# Tuning a helical minibinder against a polyketide cyclase/dehydrase

The surface this binder covers on its target, a polyketide cyclase/dehydrase from Micrococcales, is a largely hydrophobic helical face flanked by loops, with arginines toward one end. The binder has 67 residues and lays two helices across it.

Target sequence: MTGGGHSAEDADRPAVPRVVRRRVVEAGVDDVWALVGNLREHERLIPLTKIAAPDRTVRAGDRVVAVSARFVVDRMSVLAVRETQRGARWAELEKTGPLLAGRAHVAVRPCGPRSTLVVWAEDVTFAPLAGSVAGRLADAVQDIVLTAMCDLALARLARLV

Starting binder: MKIELTKDDKEFLKLVIKALERYFEKVEKMLKSKAFSENEKKELKIFRDFFKKFYKNAKKDLEKFEN

All structures and binding outcomes here are computational estimates, and none has been measured. Each variant adds substitutions to the best design so far and is compared with it. Because the substitutions come in groups, explanations are inferences.

## 1. Y23F, E40D and I46F

In the binder, Tyr23 rests on target Leu137, Ala140 and Val141, Glu40 grazes target Val133, and Ile46 meets target Leu129. Predicted affinity falls sharply. Phe23 loses Ala140, and the binder's Ala19 leaves target Ile144, while Asp40 and Phe46 keep their predecessors' partners. The first helix may sit less snugly.

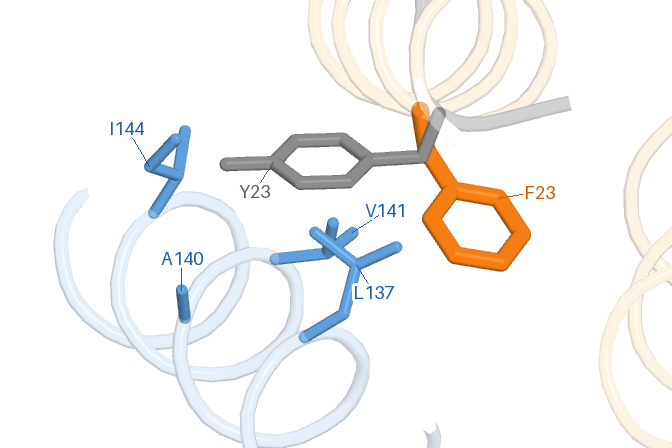
Y23F with target Leu137, Ala140, Val141 and Ile144, showing the old side chain in gray, the new in orange and target residues in blue. These views use one predicted model apiece and draw its polar contacts as dashes; some don't hold up in repeat predictions, and the text doesn't count them.

## 2. L20V, E43L and A58I

The binder's Leu20 brushes target Val141, Glu43 lies against target Leu129, and Ala58 has no regular partner. This variant is a much poorer predicted binder and has no reliable placement on the target. Valine and isoleucine, branched near the backbone, might strain the helices, but there are no dependable contacts to interpret.

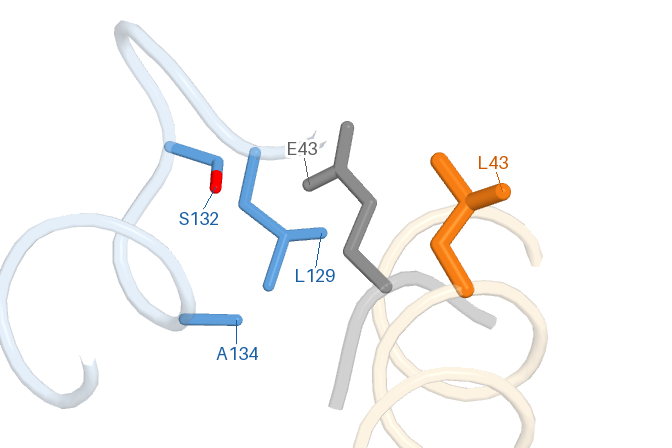
E43L, overlaid on the earlier design's pose, with target Leu129, Ser132 and Ala134.

## 3. F24Y and M30F

The binder's Phe24 makes no lasting target contact, and Met30 leans on target Leu137. The pair is predicted to be very harmful. Tyr24 still has no partner and Phe30 still meets Leu137, so the contacts leave the drop unexplained.

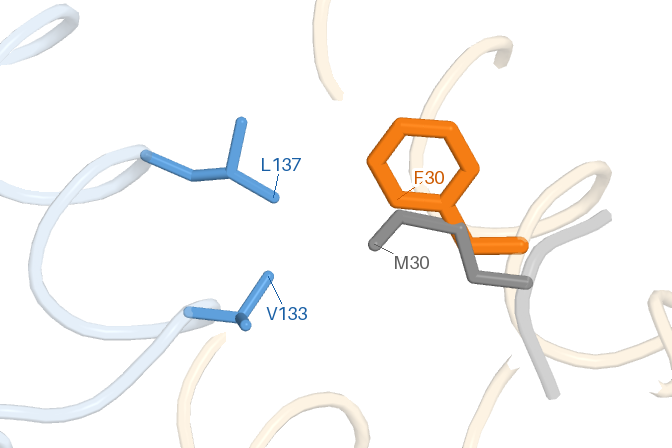
M30F with target Val133 and Leu137.

## 4. R22K, E43D and N57Q

On the binder, Arg22 skims target Ile144, Glu43 touches target Leu129, and Asn57 just reaches target Arg70 and Phe71. Predicted affinity rises, and all three substitutions carry forward. Lys22 has no steady contact, Asp43 adds target Ser132, and Gln57 settles against Arg70. A shorter polar side chain may suit the first loop, and a longer one may reach the arginine more easily.

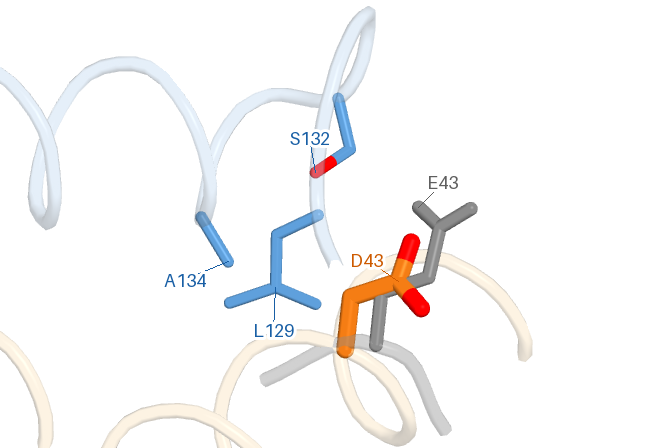
E43D with target Leu129, Ser132 and Ala134.

## 5. I46Y and Q57R

The binder's Ile46 contacts target Leu129, and Gln57 contacts target Arg70. The variant is expected to be a far weaker binder. Tyr46 loses Leu129, and the first helix sheds several contacts. Arg57 forms a hydrogen bond to the backbone of target Ala69, but its positive charge may be unwelcome near Arg70.

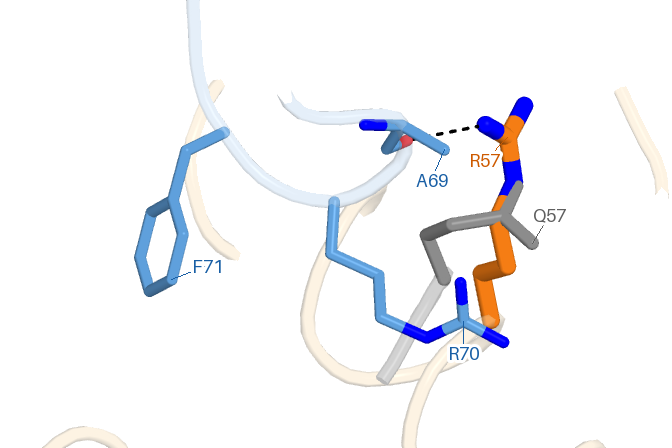
Q57R with target Ala69, Arg70 and Phe71.

## 6. V27L and F51L

The binder's Val27 lightly touches target Leu137, while Phe51 sits on target Phe126 and Ala138. These substitutions are predicted to diminish binding greatly. Leu27 meets Leu137 more fully, but Leu51 gives up both partners and only grazes target Val141. Leucine probably cannot span the space the ring fills.

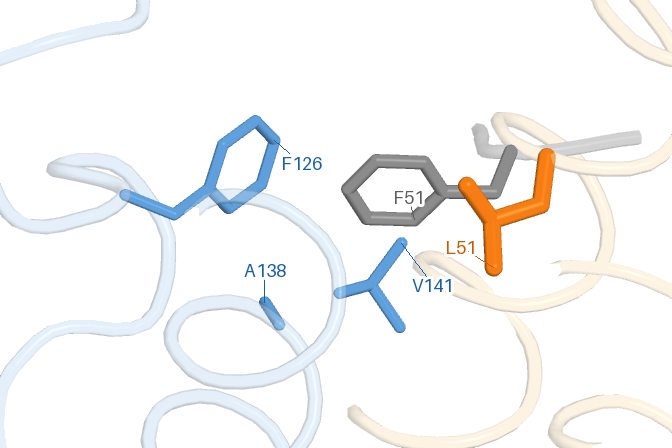
F51L with target Phe126, Ala138 and Val141.

## 7. K26R and F47W

The binder's Lys26 lies along target Leu137, and Phe47 touches target Leu129, Leu137, Ala138 and Val141. The result is a poorer predicted binder. Arg26 keeps Leu137, while Trp47 leaves the target helix for the loop residues Leu99, Pro128 and Leu129. The larger ring may not fit against the helix.

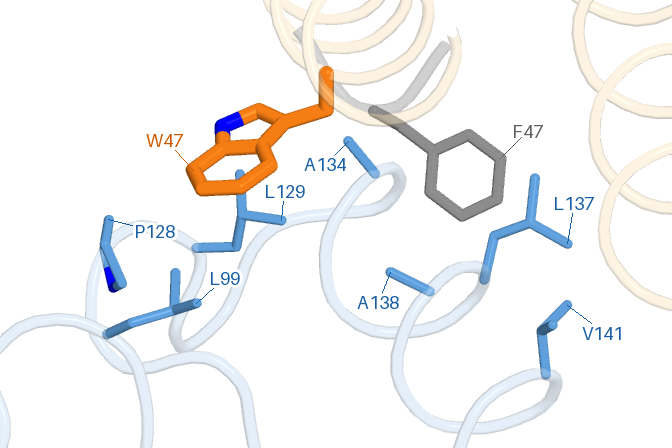
F47W with target Leu99, Pro128, Leu129, Ala134, Leu137, Ala138 and Val141.

## 8. L15A, D43I and Q57E

In the binder, Leu15 covers target Ala148, Asp43 meets target Leu129 and Ser132, and Gln57 meets target Arg70. Predicted affinity falls steeply, and the binder's position becomes uncertain. As in variant 2, position 43 has turned hydrophobic, which may suit it badly, though trimming Leu15 could also matter.

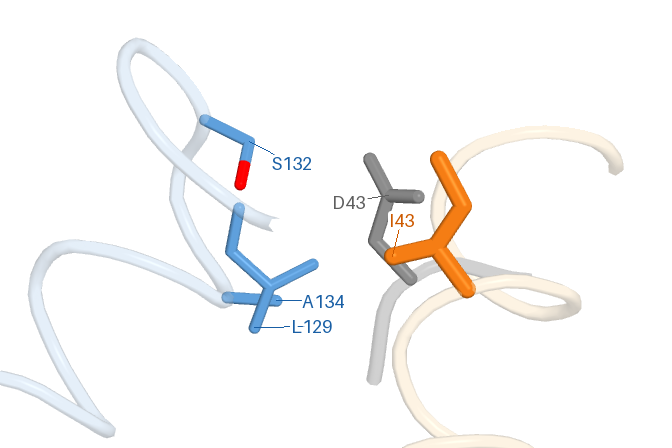
D43I with target Leu129, Ser132 and Ala134.

## 9. K26Y and D61E

The binder's Lys26 touches target Leu137, and Asp61 forms a salt bridge with target Arg70. A much weaker binder is expected from this pair. Tyr26 loses Leu137, Glu61 trades the bridge for contact with target Leu48, and the binder's Thr6 and Asp8 disengage from target Arg156. Keeping a charge while changing its reach may be enough to break an ion pair.

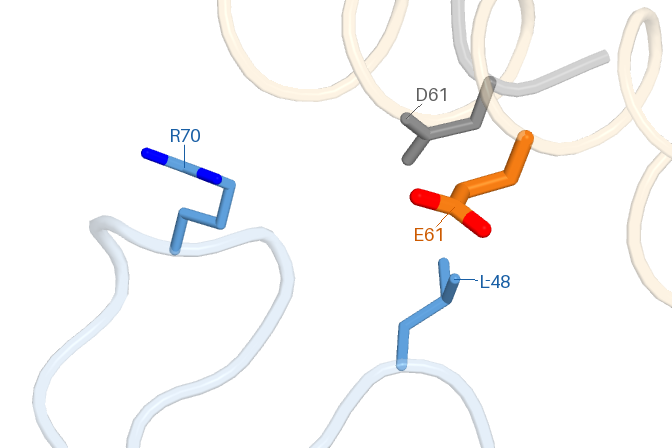
D61E with target Leu48 and Arg70.

## 10. V16L and F51I

The binder's Val16 rests on target Val145, and Phe51 on target Phe126 and Ala138. The combination is predicted to be harmful. Leu16 keeps Val145, but Ile51 has no consistent partner. Together with variant 6, this suggests that position 51 needs the reach of its ring.

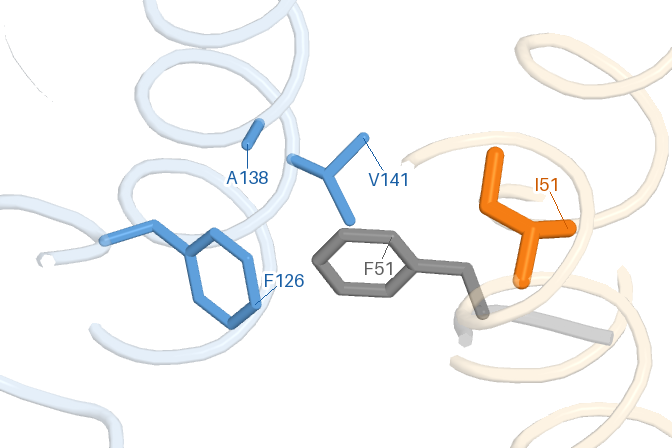
F51I with target Phe126, Ala138 and Val141.

## 11. F12M and F47L

The binder's Phe12 nestles among target Pro47, Leu48, Val145, Ala148 and Met149, while Phe47 touches target Leu129, Leu137, Ala138 and Val141. Predicted affinity falls a long way, and no convincing bound arrangement emerges. Removing both rings may leave too little hydrophobic anchoring, but their roles cannot be separated here.

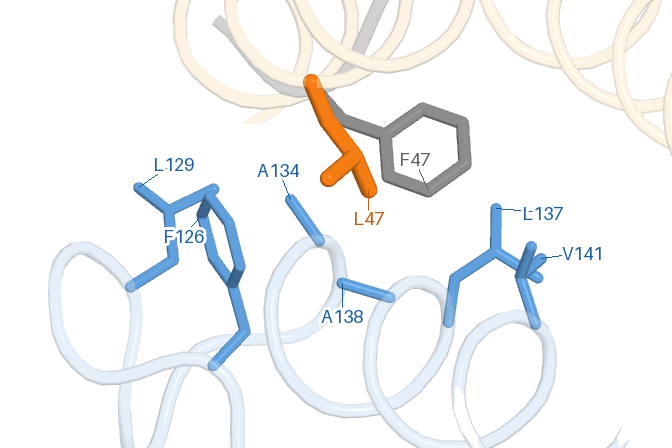
F47L with target Phe126, Leu129, Ala134, Leu137, Ala138 and Val141.

## 12. D9T and I46F

The binder's Asp9 touches target Leu48 and pairs with target Arg156, and Ile46 touches target Leu129. This pair is predicted to boost binding and joins the best design so far. Thr9 keeps Leu48 and replaces the salt bridge with a hydrogen bond, while Phe46 adds target Pro128. Threonine may suit a partly greasy site, and the ring may cover more of the loop. I46F also appears in variant 1, so its accompanying substitutions or background evidently matter.

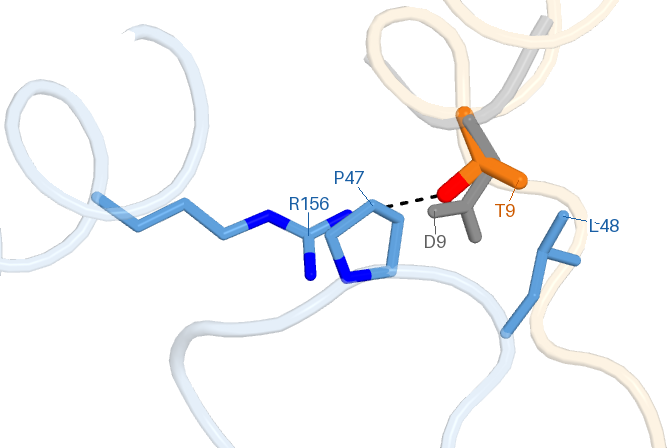
D9T with target Pro47, Leu48 and Arg156.

## 13. M1Y, L13V and L44S

The binder's Met1 lies across target Leu48, Thr49 and Lys50, Leu13 also meets Leu48, and Leu44 covers target Ala134. The variant is a far poorer predicted binder. Tyr1 moves to target Arg70, and Val13 and Ser44 hardly reach their partners. Hydrophobic packing probably thins at both ends of the interface.

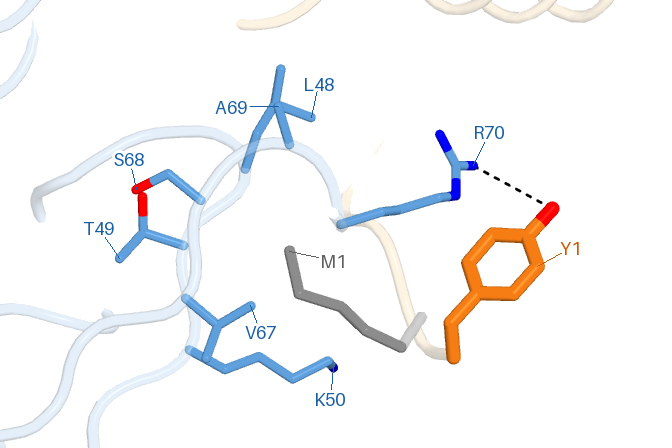
M1Y with target Leu48, Thr49, Lys50, Val67, Ser68, Ala69 and Arg70.

## 14. F36Y, F54V and E66Y

On the binder, Phe36 touches target Val133, Phe54 touches target Ala69 and Phe71, and Glu66 has no steady partner. The variant is expected to be a stronger binder, and its substitutions are kept. Tyr36 retains Val133, and Tyr66 remains unpartnered. Val54 keeps Phe71, which the binder's Lys53 now also reaches. The smaller side chain may let the helix settle closer, although it brings no sure credit, and the binder's Lys64 now sits near the like charge of target Arg70.

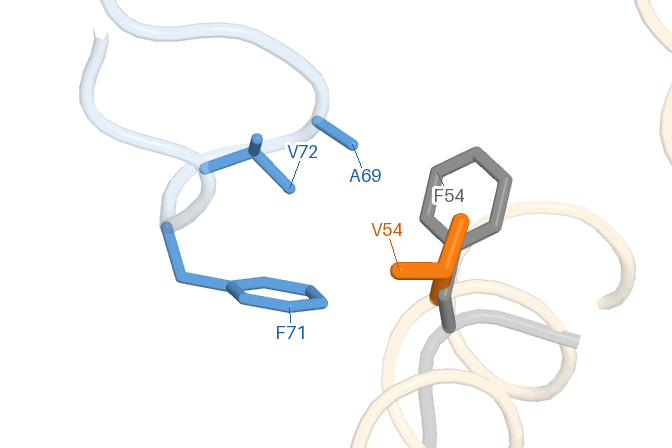
F54V with target Ala69, Phe71 and Val72.

## 15. T6R, D43N and F47A

The binder's Thr6 grazes target Arg156, Asp43 touches target Leu129, and Phe47 contacts target Phe126, Leu129, Ala134, Gly135 and Ala138. The changes are predicted to be about harmless, but bring no clear gain and are not kept. Arg6 approaches the like charges of target Arg156 and Arg159, Asn43 keeps Leu129, and Ala47 makes little contact. The binder's Phe46 gains target Phe126 and its Phe51 gains target Val141, so neighboring rings may compensate for the missing one.

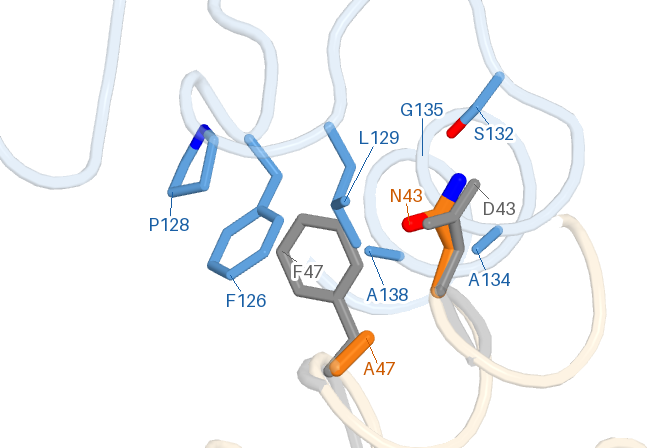
F47A and D43N with target Phe126, Pro128, Leu129, Ser132, Ala134, Gly135 and Ala138.

## 16. L13Q, M30L and V54I

The binder's Leu13 meets target Leu48, Met30 brushes target Val133 and Leu137, and Val54 meets target Phe71. Predicted affinity falls. Gln13 keeps Leu48 and Leu30 rests on Leu137, but Ile54 only skims target Phe71 and Val72, and the binder's Phe46 loses target Pro128 and Leu129. A polar group against Leu48 or extra bulk at position 54 may unsettle the fit.

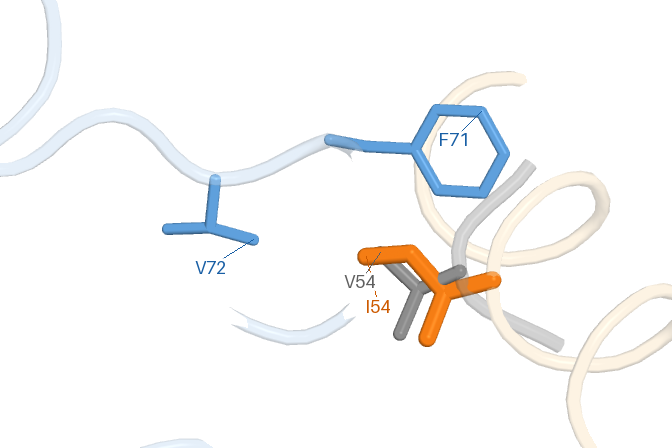
V54I with target Phe71 and Val72.

## What this target wants from a binder

The best design overall is variant 14, carrying D9T, R22K, F36Y, E43D, I46F, F54V, N57Q and E66Y. It has a confidently modelled interface and is a far better predicted binder than the start.

Final binder: MKIELTKDTKEFLKLVIKALEKYFEKVEKMLKSKAYSENEKKDLKFFRDFFKKVYKQAKKDLEKFYN

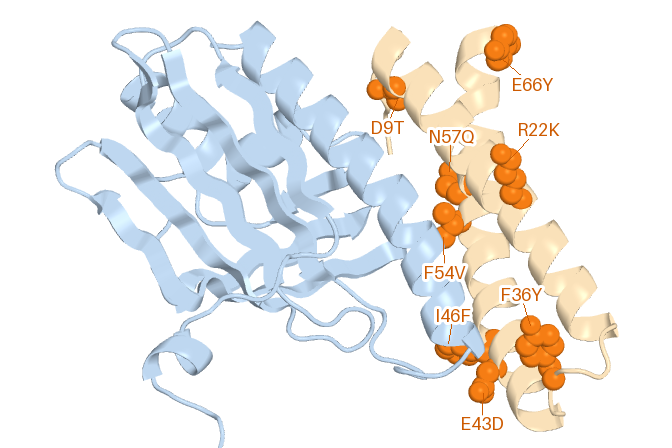
The final complex, with the target in pale blue, the binder in pale orange and side chains that differ from the start as orange spheres.

The predictions favor hydrophobic coverage from both binder helices. On the first, Phe12 fills the site between target Leu48 and Met149, supported by Leu13, Leu15 and Val16, while Tyr23 and Lys26 cover target Leu137. On the second, Phe46, Phe50 and Phe51 cover the target loop from Phe126 to Leu129, with Leu44 on target Ala134 and a compact Val54 on target Phe71. Phe47 makes many contacts, yet can give way to alanine in at least one combination.

Around this core, the predictions favor acidic or neutral polar groups. The binder's Glu4, Asp8 and Thr9 engage target Arg156, and its Gln57 and Asp61 engage target Arg70. Position 43 appears to suit a short polar side chain.

The changes to avoid, each seen only alongside others, are aliphatic replacements at binder positions 12, 43 and 51, tryptophan at 47, a charge at 57, a longer acid at 61, and smaller or polar residues at 13 and 44.